Target, a Toprim domain-containing protein from Candidatus Bathyarchaeota archaeon: MRSHDDKLGKNEEIFDGLSKAIQDLRELSNEGTPIIVEGKNDVDSLKKIGVNGRILKIKGSNMSLQDFIYSLSSEEEAIILTDFDREGDEIASELMEELTKIGVKANNVIRRRIRRLVGREVAEVEALPNYLMKLALGEDETQKFI

Starting antibody Fv, numbered sequentially along each chain: VH: QVQLQQSDAELVKPGASVKISCKASGYTFTSDYMHWAKQKPEQGLEWIGYIYPRSGSTKYNEKFKGKATLTADKSSSTAYMQLNSLTSEDSAVYFCKRGLFGHWGQGTTLTVSS VL: DIQMTQSPASLSVSVGETVTITCRASENIKNYLAWYQQKQGKSPQLLVYASFVLADGVPSRFSGSGSGTQYSLKINSLQSEDFGSYYCQHFRNYPATFGGGTRLEIK

The two are predicted to dock like this:
């Protein structure tokens, strides 16, 4: 019970933090703020966690990245939610710079909160629903005593 | 694909015992908990308890202690629930389910009638 | 033990309407809540876990929300296949008790 309780307590803290970050994301999305993700699987995964607003994917569009960014020129704010790996960090940095140049508030706050909470356990946005299930039930057999 | 196949409906007399089976396939039986639930139309769903097949460890809802006994046979990948001293209040549909969020068995209807 | 109070007990609604079902826990369950759908004569099926995450294959017209002791399941633009019974279940600790259920009927 001793080491199991310690691990369960940490999982509960991560679960609570993720739940709050996702609720904030859902509120912004419900208000009409677009969310930028990398691909189709990320769109599908966000819908699973109750994000049903405007989700825009970078990959698979017929636009250059520059045209994609300019398509957002009338927005007050856009939420950046690229993957939590090095490539995702680089895309997020580019989006931050380019959106700011055209006067759009580039919101990476939620992305950074999620990345901090998941650490190296989740590299992609599409893995978030499964990670939440894992946190709720425990990562291995010894964590199913909740 | 995961399947939980429960034993057939039972019609029994008050005071008897019954043993409901739940045969698992499509996953490693010893890797997950097996939960049991009772459903009556007017009372909805009640959680009975679980068994962890690897260890035989059980936990029961206090309401079902003494009424239900959960066991598992690792060699046949089958979980069992025995219900004792049956009364009409035990008439219900009983489900097994894999873990908290896994698949449910098809249900076993128990009718306790004089 | 944590008690789950689910409301309403039943609803008559038409296809296309929006429905909200609520569950109240007797103590903070920290989003450790699941929602199930049960059609007549069938086993329950998981709709939502962790209070807000849709199970695989569940349409996006379903959504879960809540925190602390108050939780909701919302069905937007109700479809004919959505009629049946709905249950919440907490899994904060044992016993993992269910709400009393909500029967959703066609008007």
């Amino acid at each position: 019970m001793r080491s199991h309780d310690d691990k369960l307590g940490k999982n509960e803290e991560i679960f609570d933090g993720l739940s709050k970050a996702i609720q904030d994301l859902r509120e912004l999305s419900n208000e009409g703020t677009p969310i930028i993700v990398e691909g189709k699987n990320d769109v599908d995964s966000l819908k699973k966690i109750g994000v049903n607003g405007r989700i825009l994917k970078i990959k698979g569009s017929n636009m250059s990245l520059q045209d994609f960014i300019y398509s957002l020129s009338s927005e007050e704010e856009a939420i950046i939610l690229t993957d939590f790996d090095r490539e995702g960090d680089e895309i997020a940095s580019e989006l931050m710079e380019e959106l700011t140049k055209i006067g759009v508030k580039a919101n990476n706050v939620i992305r950074r909160r999620i990345r901090r909470l998941v650490g190296r356990e989740v590299a992609e946005v599409e893995a978030l629903p499964n990670y939440l299930m894992k946190l709720a039930l425990g990562e291995d057999e010894t964590q199913k005593f909740i | 694909q995961v399947q939980l196949q429960q034993s057939d409906a039972e019609l029994v007399k008050p005071g008897a015992s019954v043993k409901i089976s739940c045969k698992a396939s499509g996953y490693t039986f010893t890797s997950d908990y097996m939960h049991w639930a009772k459903q009556k139309p007017e009372q909805g769903l009640e959680w009975i308890g679980y068994i962890y097949p690897r260890s035989g460890s059980t936990k029961y809802n206090e309401k079902f202690k003494g009424k239900a006994t959960l066991t598992a046979d690792k060699s046949s990948s089958t979980a069992y629930m025995q219900l004792n001293s049956l009364t009409s209040e035990d008439s219900a549909v009983y489900f097994c389910k894999r873990g908290l969020f896994g698949h449910w068995g098809q249900g076993t209807t128990l009718t306790v009638s004089s | 033990d944590i008690q789950m109070t689910q409301s309403p007990a039943s609803l008559s609604v038409s296809v296309g309407e929006t429905v909200t079902i609520t569950c109240r826990a007797s103590e903070n369950i920290k989003n450790y809540l699941a929602w199930y759908q049960q059609k007549q004569g069938k086993s329950p099926q998981l709709l939502v876990y962790a209070s807000f995450v849709l199970a695989d294959g569940v349409p996006s017209r379903f959504s879960g929300s809540g925190s602390g002791t108050q939780y909701s399941l919302k069905i937007n633009s109700l479809q004919s296949e959505d009629f049946g019974s709905y249950y919440c279940q907490h899994f904060r600790n044992y016993p993992a008790t269910f709400g009393g259920g909500t029967r959703l009927e066609i008007k």

All structures and binding effects described here were predicted by computation, and none was measured.

## Light Phe52Ile + Arg92Ser

Light Phe52 in CDR-L2 packed against target Ser19, Ile22, Ile49 and Leu132, while light Arg92 in CDR-L3 formed a salt bridge with target Glu12. Predicted binding by the Phe52Ile + Arg92Ser variant fell far behind that of the parent, the starting design. No reliable complex emerged. Giving up an aromatic ring and an ion pair together may have been too costly, though their shares could not be separated.

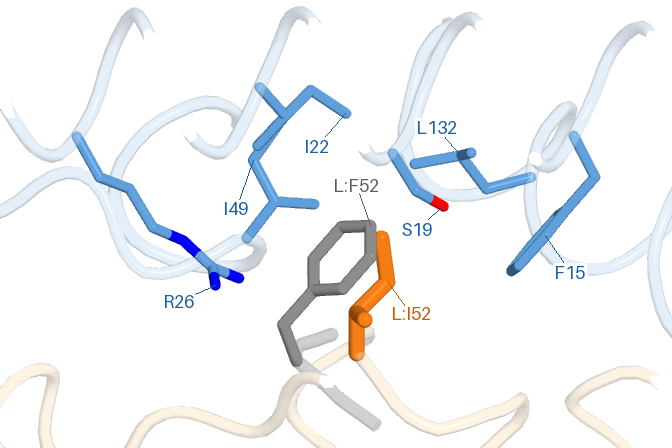
Light Phe52Ile (old side chain gray, new orange) is shown with target Phe15, Ser19, Ile22, Arg26, Ile49 and Leu132 (blue). Only one of the repeated predictions is pictured each time, with dashes for its possible hydrogen bonds; only those that persist from model to model count as bonds in the text.

## Light Asp56Tyr

Light Asp56 in CDR-L2 made a salt bridge with target Lys48. As a result of Asp56Tyr, predicted affinity decreased sharply. The tyrosine only grazed Lys48, and the binder shifted on the target. A neutral ring cannot pair with lysine as a carboxylate does, and that pairing probably helped position the loop.

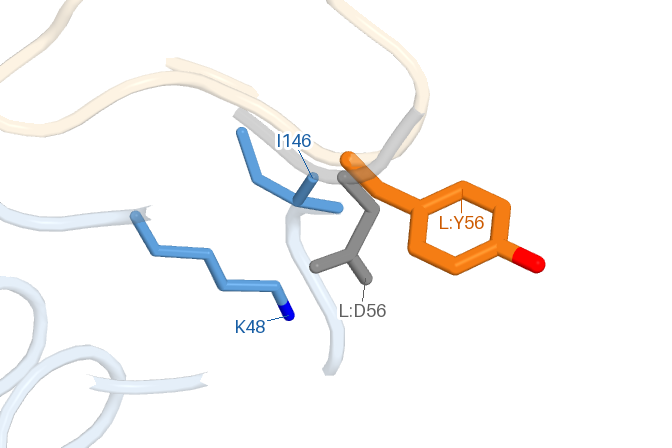
Light Asp56Tyr is shown with target Lys48 and Ile146.

## Light Arg92Ser

This variant replaced only light Arg92, the partner of target Glu12. With Arg92Ser, the modelled association seemed to deteriorate greatly. The short, neutral serine made no lasting contact with the target. Losing the salt bridge may have mattered in this parent, but an effect of serine on the loop itself was also possible.

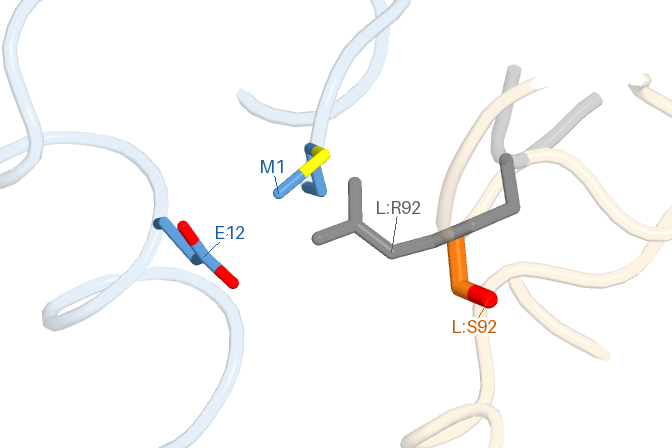
Light Arg92Ser is shown with target Met1 and Glu12.

## Light Phe52Asp

Light Phe52Asp put a carboxylate where the ring had met target Ser19, Ile22, Ile49 and Leu132. Computed binding trailed that of the parent by a wide margin, and no dependable binding pose was found. Burying a charge among mostly aliphatic side chains costs hydration energy, and both replacements of Phe52 were consistent with this patch preferring a large nonpolar ring.

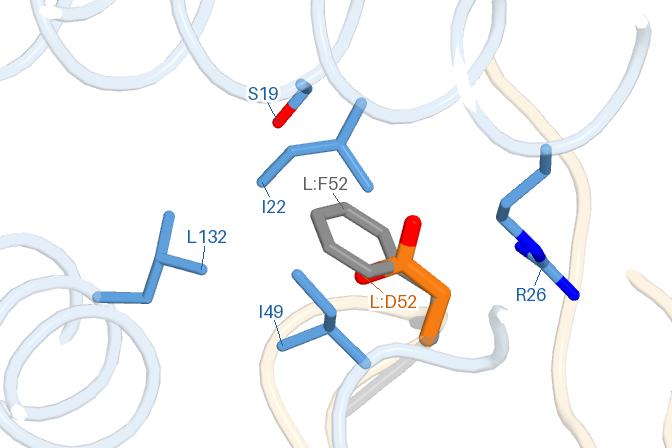
Light Phe52Asp, laid onto the parent's pose, is shown with target Ser19, Ile22, Arg26, Ile49 and Leu132.

## Heavy Gly99Gln

Heavy Gly99 in CDR-H3 had no persistent contact with the target. As a result of Gly99Gln, predicted affinity increased, and this variant became the parent. The glutamine packed against target Leu137 and hydrogen-bonded to its backbone, while the binder settled into a different pose. A long side chain with an amide tip can supply both interactions, which plausibly explained the gain.

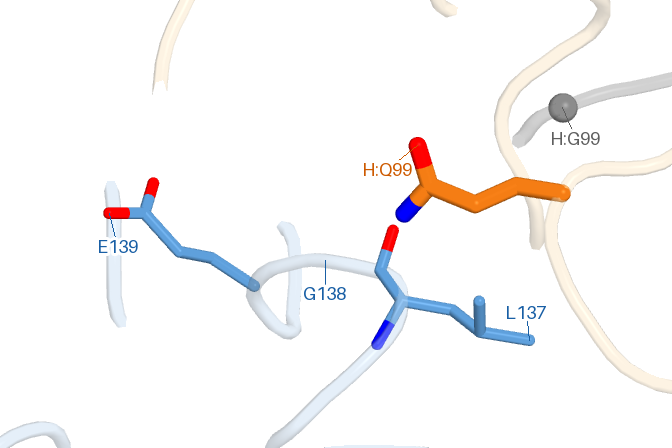
Heavy Gly99Gln is shown with target Leu137, Gly138 and Glu139.

## Light Ala50Ile

Light Ala50 in CDR-L2 rested against target Phe15. With Ala50Ile, the computed association seemed to weaken. The isoleucine kept Phe15 and reached target Leu132, but light Val53 lost its own contact with Leu132. The larger side chain apparently crowded out a neighbour, so extra hydrophobic bulk did not mean better packing.

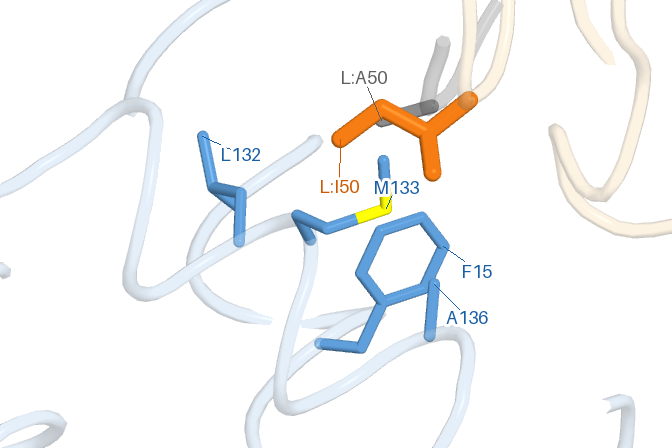
Light Ala50Ile is shown with target Phe15, Leu132, Met133 and Ala136.

## Heavy Asp32Ser + Tyr52Asn

Neither heavy Asp32 in CDR-H1 nor heavy Tyr52 in CDR-H2 touched the target consistently. Predicted binding by the Asp32Ser + Tyr52Asn variant surpassed that of the parent, and both substitutions were carried forward. The pose moved, yet neither new residue engaged the target, so direct contacts did not explain the result. Less negative charge near the target's acidic C-terminal stretch was one possibility, but neither substitution could be credited alone.

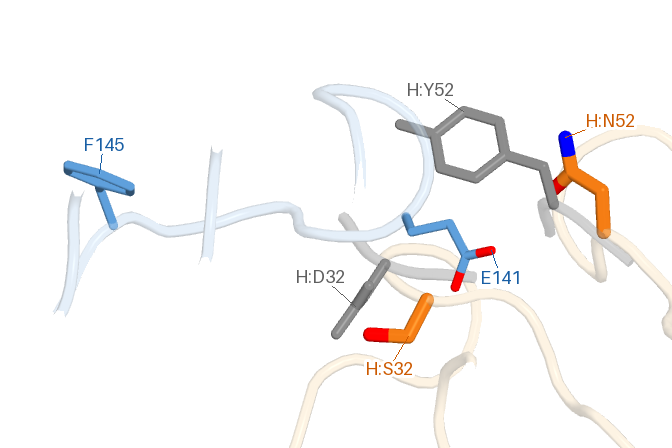
Heavy Asp32Ser + Tyr52Asn is shown with target Glu141 and Phe145.

## Heavy Tyr33Glu

Heavy Tyr33 in CDR-H1 packed against target Glu141. After Tyr33Glu, predicted affinity held about level, and the parent was kept. The glutamate formed no stable target contact. This suggested that the ring's packing contributed little, and that an acid was tolerated here when it stayed clear of the target.

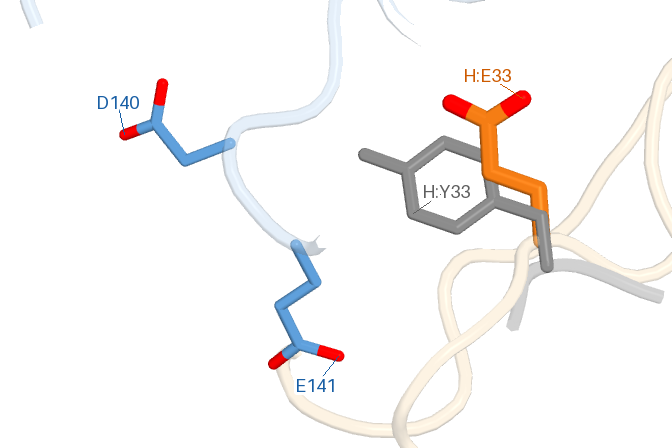
Heavy Tyr33Glu is shown with target Asp140 and Glu141.

## Heavy Tyr33Ala + light Tyr94Pro

Heavy Tyr33 lay against target Glu141, which light Tyr94 in CDR-L3 only brushed. With Tyr33Ala + Tyr94Pro, the modelled association seemed to deteriorate. Ala33 just reached target Ile146, and Pro94 packed on target Phe145. Heavy Tyr50 also gained packing on both residues and a hydrogen bond to the Phe145 backbone. These contacts with the target's probably flexible tail brought no net benefit. Since Tyr33 had already proved replaceable, the proline was a suspect, although it was not tested alone.

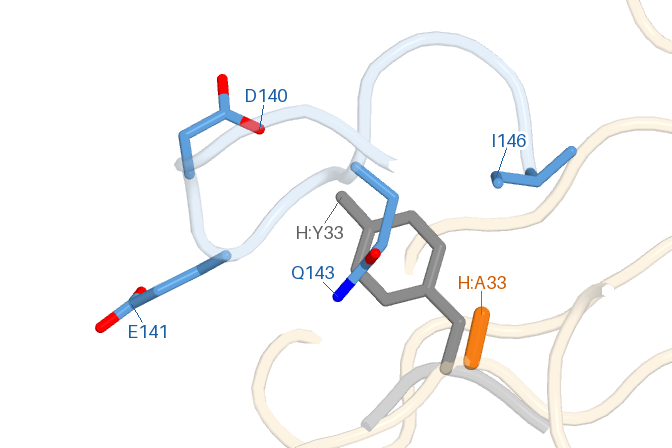
Heavy Tyr33Ala is shown with target Asp140, Glu141, Gln143 and Ile146.

## Heavy Lys59Arg + light Val53Phe

Heavy Lys59 in CDR-H2 had no regular target partner, whereas light Val53 in CDR-L2 sat against target Ile49, Pro129 and Leu132. Predicted binding by the Lys59Arg + Val53Phe variant lagged far behind that of the parent. The complex could not be modelled with confidence. Overfilling the valine's site seemed a likelier cause than a conservative exchange outside the contact surface, but the pair left this unproven.

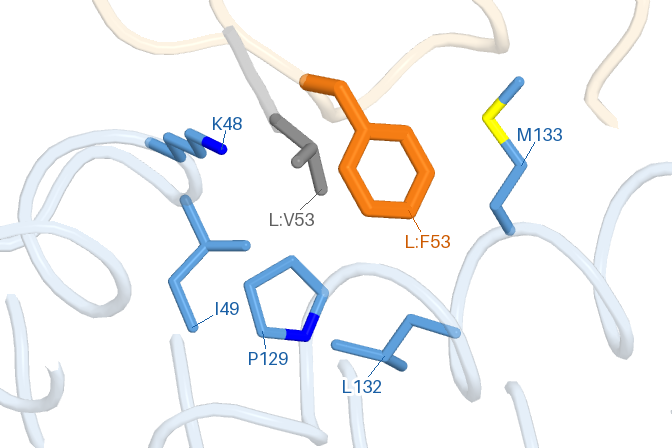
Light Val53Phe is shown with target Lys48, Ile49, Pro129, Leu132 and Met133.

## Light Val53Ile

Light Val53Ile added a single carbon to the side chain facing target Ile49, Pro129 and Leu132. As a result, computed affinity dropped steeply. The isoleucine touched the same three residues, but the binder was displaced. Contacts alone did not account for the loss, though both larger replacements pointed to a site with little room beyond valine.

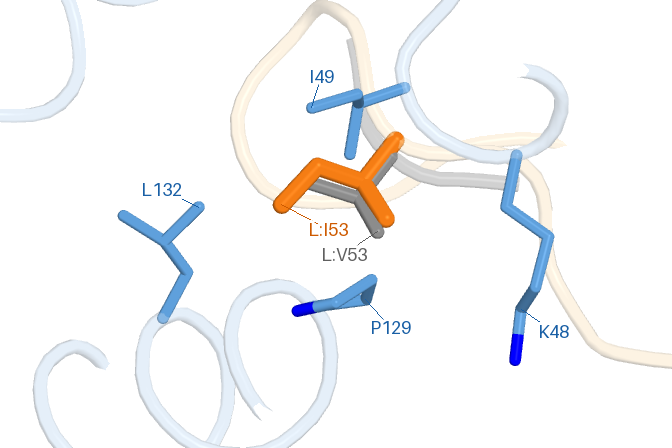
Light Val53Ile is shown with target Lys48, Ile49, Pro129 and Leu132.

## Heavy Leu100Ser + Phe101Ile

In CDR-H3, the backbone of heavy Leu100 hydrogen-bonded to target Glu141, and heavy Phe101 covered target Met133, Ala136 and Leu137. With Leu100Ser + Phe101Ile, the predicted association seemed to hold, and the parent stayed in place. Ser100 bonded to target Asp140 through both backbone and side chain, while Ile101 retained Met133 and Leu137 but lost Ala136. A polar gain may have cancelled a packing loss.

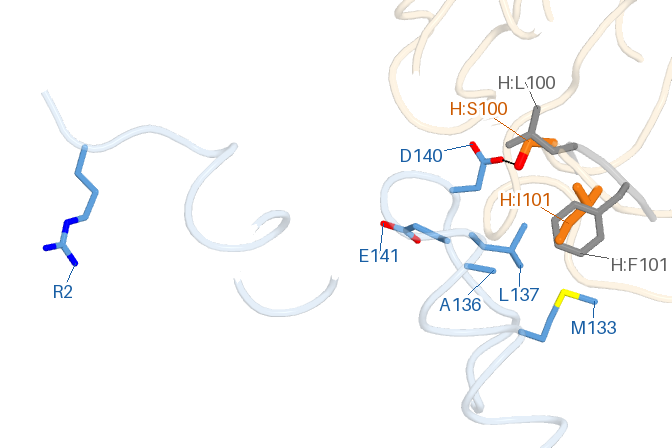
Heavy Leu100Ser + Phe101Ile is shown with target Arg2, Met133, Ala136, Leu137, Asp140 and Glu141.

## Light Ala50Tyr

Light Ala50Tyr placed an aromatic ring where a methyl group had touched target Phe15. Predicted binding fell well short of the parent's, by a large margin, and no credible pose was obtained. The penalty at this position had grown with side-chain size from isoleucine to tyrosine, suggesting a tight gap with no space for a ring beside Phe15.

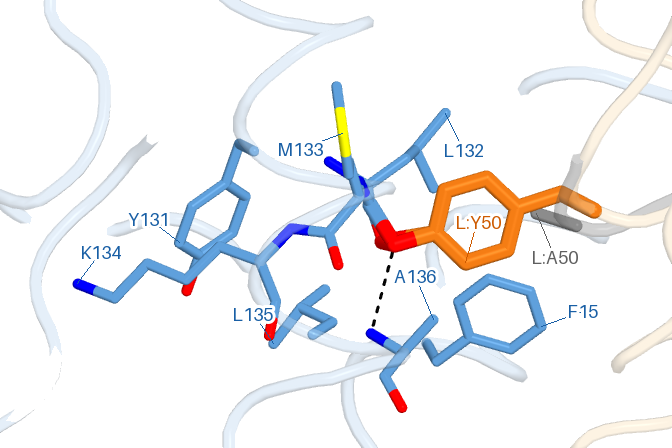
Light Ala50Tyr is shown with target Phe15 and the stretch from Tyr131 to Ala136.

## Heavy Ser32Asn

Heavy Ser32, introduced earlier in CDR-H1, had no sustained contact with the target. After Ser32Asn, expected affinity was essentially unchanged, so serine was retained. The asparagine skimmed target Glu141 and Thr142, and heavy His35 began to pack on Glu141. These contacts were probably too marginal to distinguish two small, neutral polar residues.

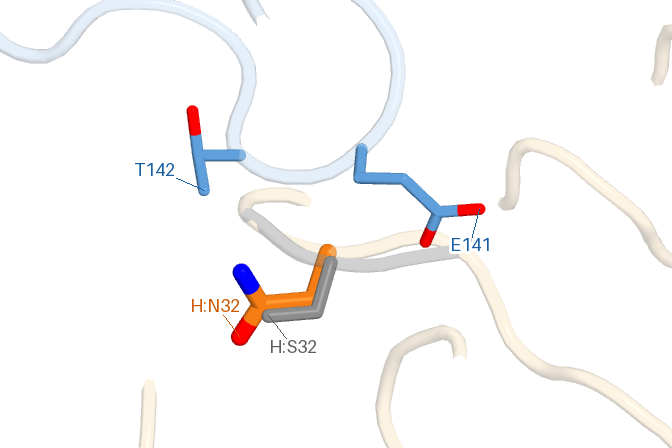
Heavy Ser32Asn is shown with target Glu141 and Thr142.

## Heavy Leu100Ser

Heavy Leu100, which bonded to target Glu141 only through its backbone, was now replaced with heavy Phe101 left intact. With Leu100Ser, the modelled association seemed to improve, and the variant became the parent. Serine kept the backbone bond and added a side-chain hydrogen bond to Glu141. A hydroxyl suits a carboxylate better than leucine's hydrocarbon does, which likely accounted for the gain. The comparison also implied that Phe101Ile had offset this benefit in the double variant.

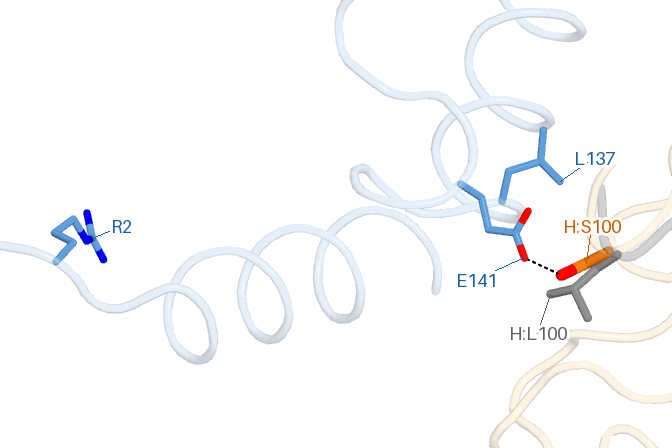
Heavy Leu100Ser is shown with target Arg2, Leu137 and Glu141.

## Heavy Ser31Asp

Heavy Ser31 in CDR-H1 made only glancing contact with target Glu141, Thr142 and Gln143. Predicted binding by the Ser31Asp variant resembled that of the parent, which was kept. The aspartate still grazed Glu141 and Thr142 but no longer Gln143. The position was probably exposed enough for water to screen the added charge.

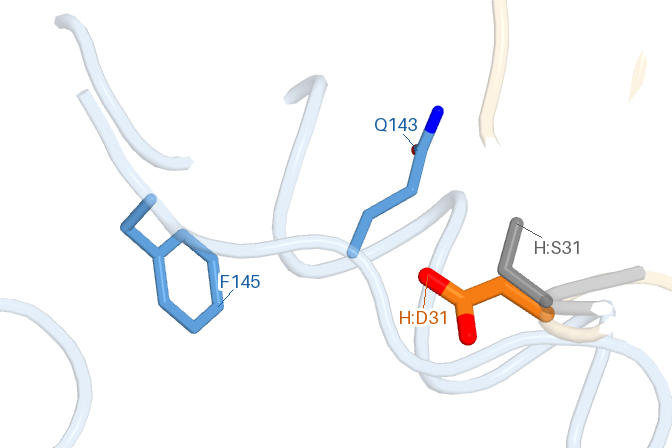
Heavy Ser31Asp is shown with target Gln143 and Phe145.

## Light Arg92Asn

Light Arg92 still formed its salt bridge with target Glu12. After Arg92Asn, predicted affinity held, and the substitution was not adopted. Like serine before it, asparagine had no lasting target contact, so loss of the bridge could not by itself explain the earlier large drop. Asparagine may have suited the loop better, or the remodelled heavy chain may have made the bridge dispensable.

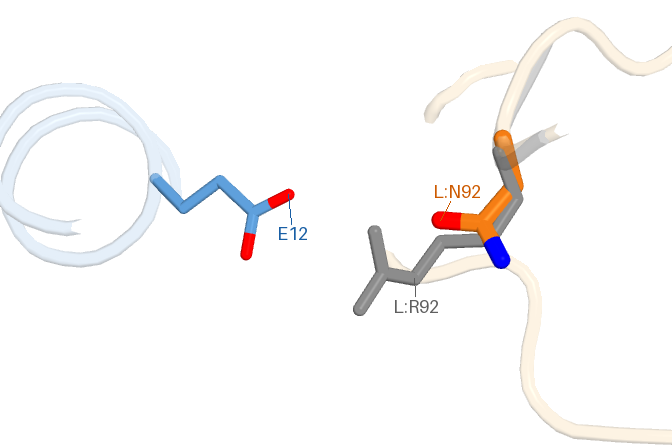
Light Arg92Asn is shown with target Glu12.

## The resulting design

The best design carried heavy Asp32Ser + Tyr52Asn + Gly99Gln + Leu100Ser and an unchanged light chain. It was predicted to bind far better than the starting design, with a confidently modelled interface.

Its sequence was: VH: QVQLQQSDAELVKPGASVKISCKASGYTFTSSYMHWAKQKPEQGLEWIGYINPRSGSTKYNEKFKGKATLTADKSSSTAYMQLNSLTSEDSAVYFCKRQSFGHWGQGTTLTVSS VL: DIQMTQSPASLSVSVGETVTITCRASENIKNYLAWYQQKQGKSPQLLVYASFVLADGVPSRFSGSGSGTQYSLKINSLQSEDFGSYYCQHFRNYPATFGGGTRLEIK

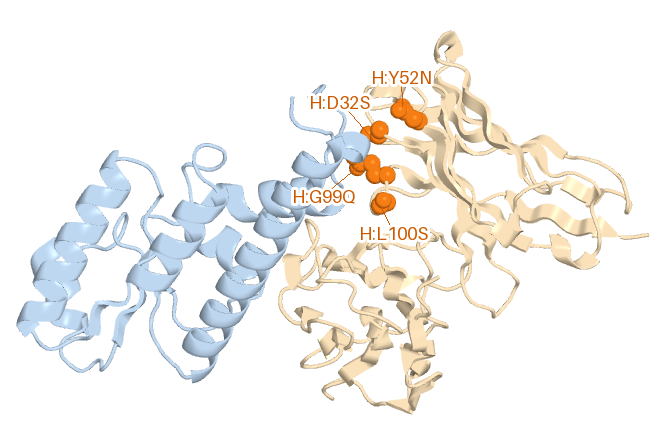
The whole final complex is shown with the target in pale blue, the binder in pale orange and the side chains that differ from the start as orange spheres.

The predictions favored a closely fitted light chain over the target's hydrophobic patch of Phe15, Ile22, Ile49, Pro129 and Leu132. That meant a small residue at light 50, an aromatic ring at light 52 and nothing larger than valine at light 53. An acid at light 56 was preferred for target Lys48. Arginine at light 92 paired with target Glu12, although asparagine served about as well in the final parent. Light Tyr49 and Leu54 hydrogen-bonded to the backbones of target Pro129 and Lys48, but were never varied.

On the heavy chain, the predictions favored glutamine at 99 to reach target Leu137, a small hydrogen-bond donor at 100 for target Glu141, and phenylalanine at 101 over target Met133, Ala136 and Leu137. Heavy Ser32 and Asn52 were supported only as a pair, and heavy 31 to 33 tolerated the single polar substitutions tried. The changes to avoid were extra bulk at light 50 or 53, a charge at light 52, loss of the acid at light 56 and, at least in the starting design, serine at light 92.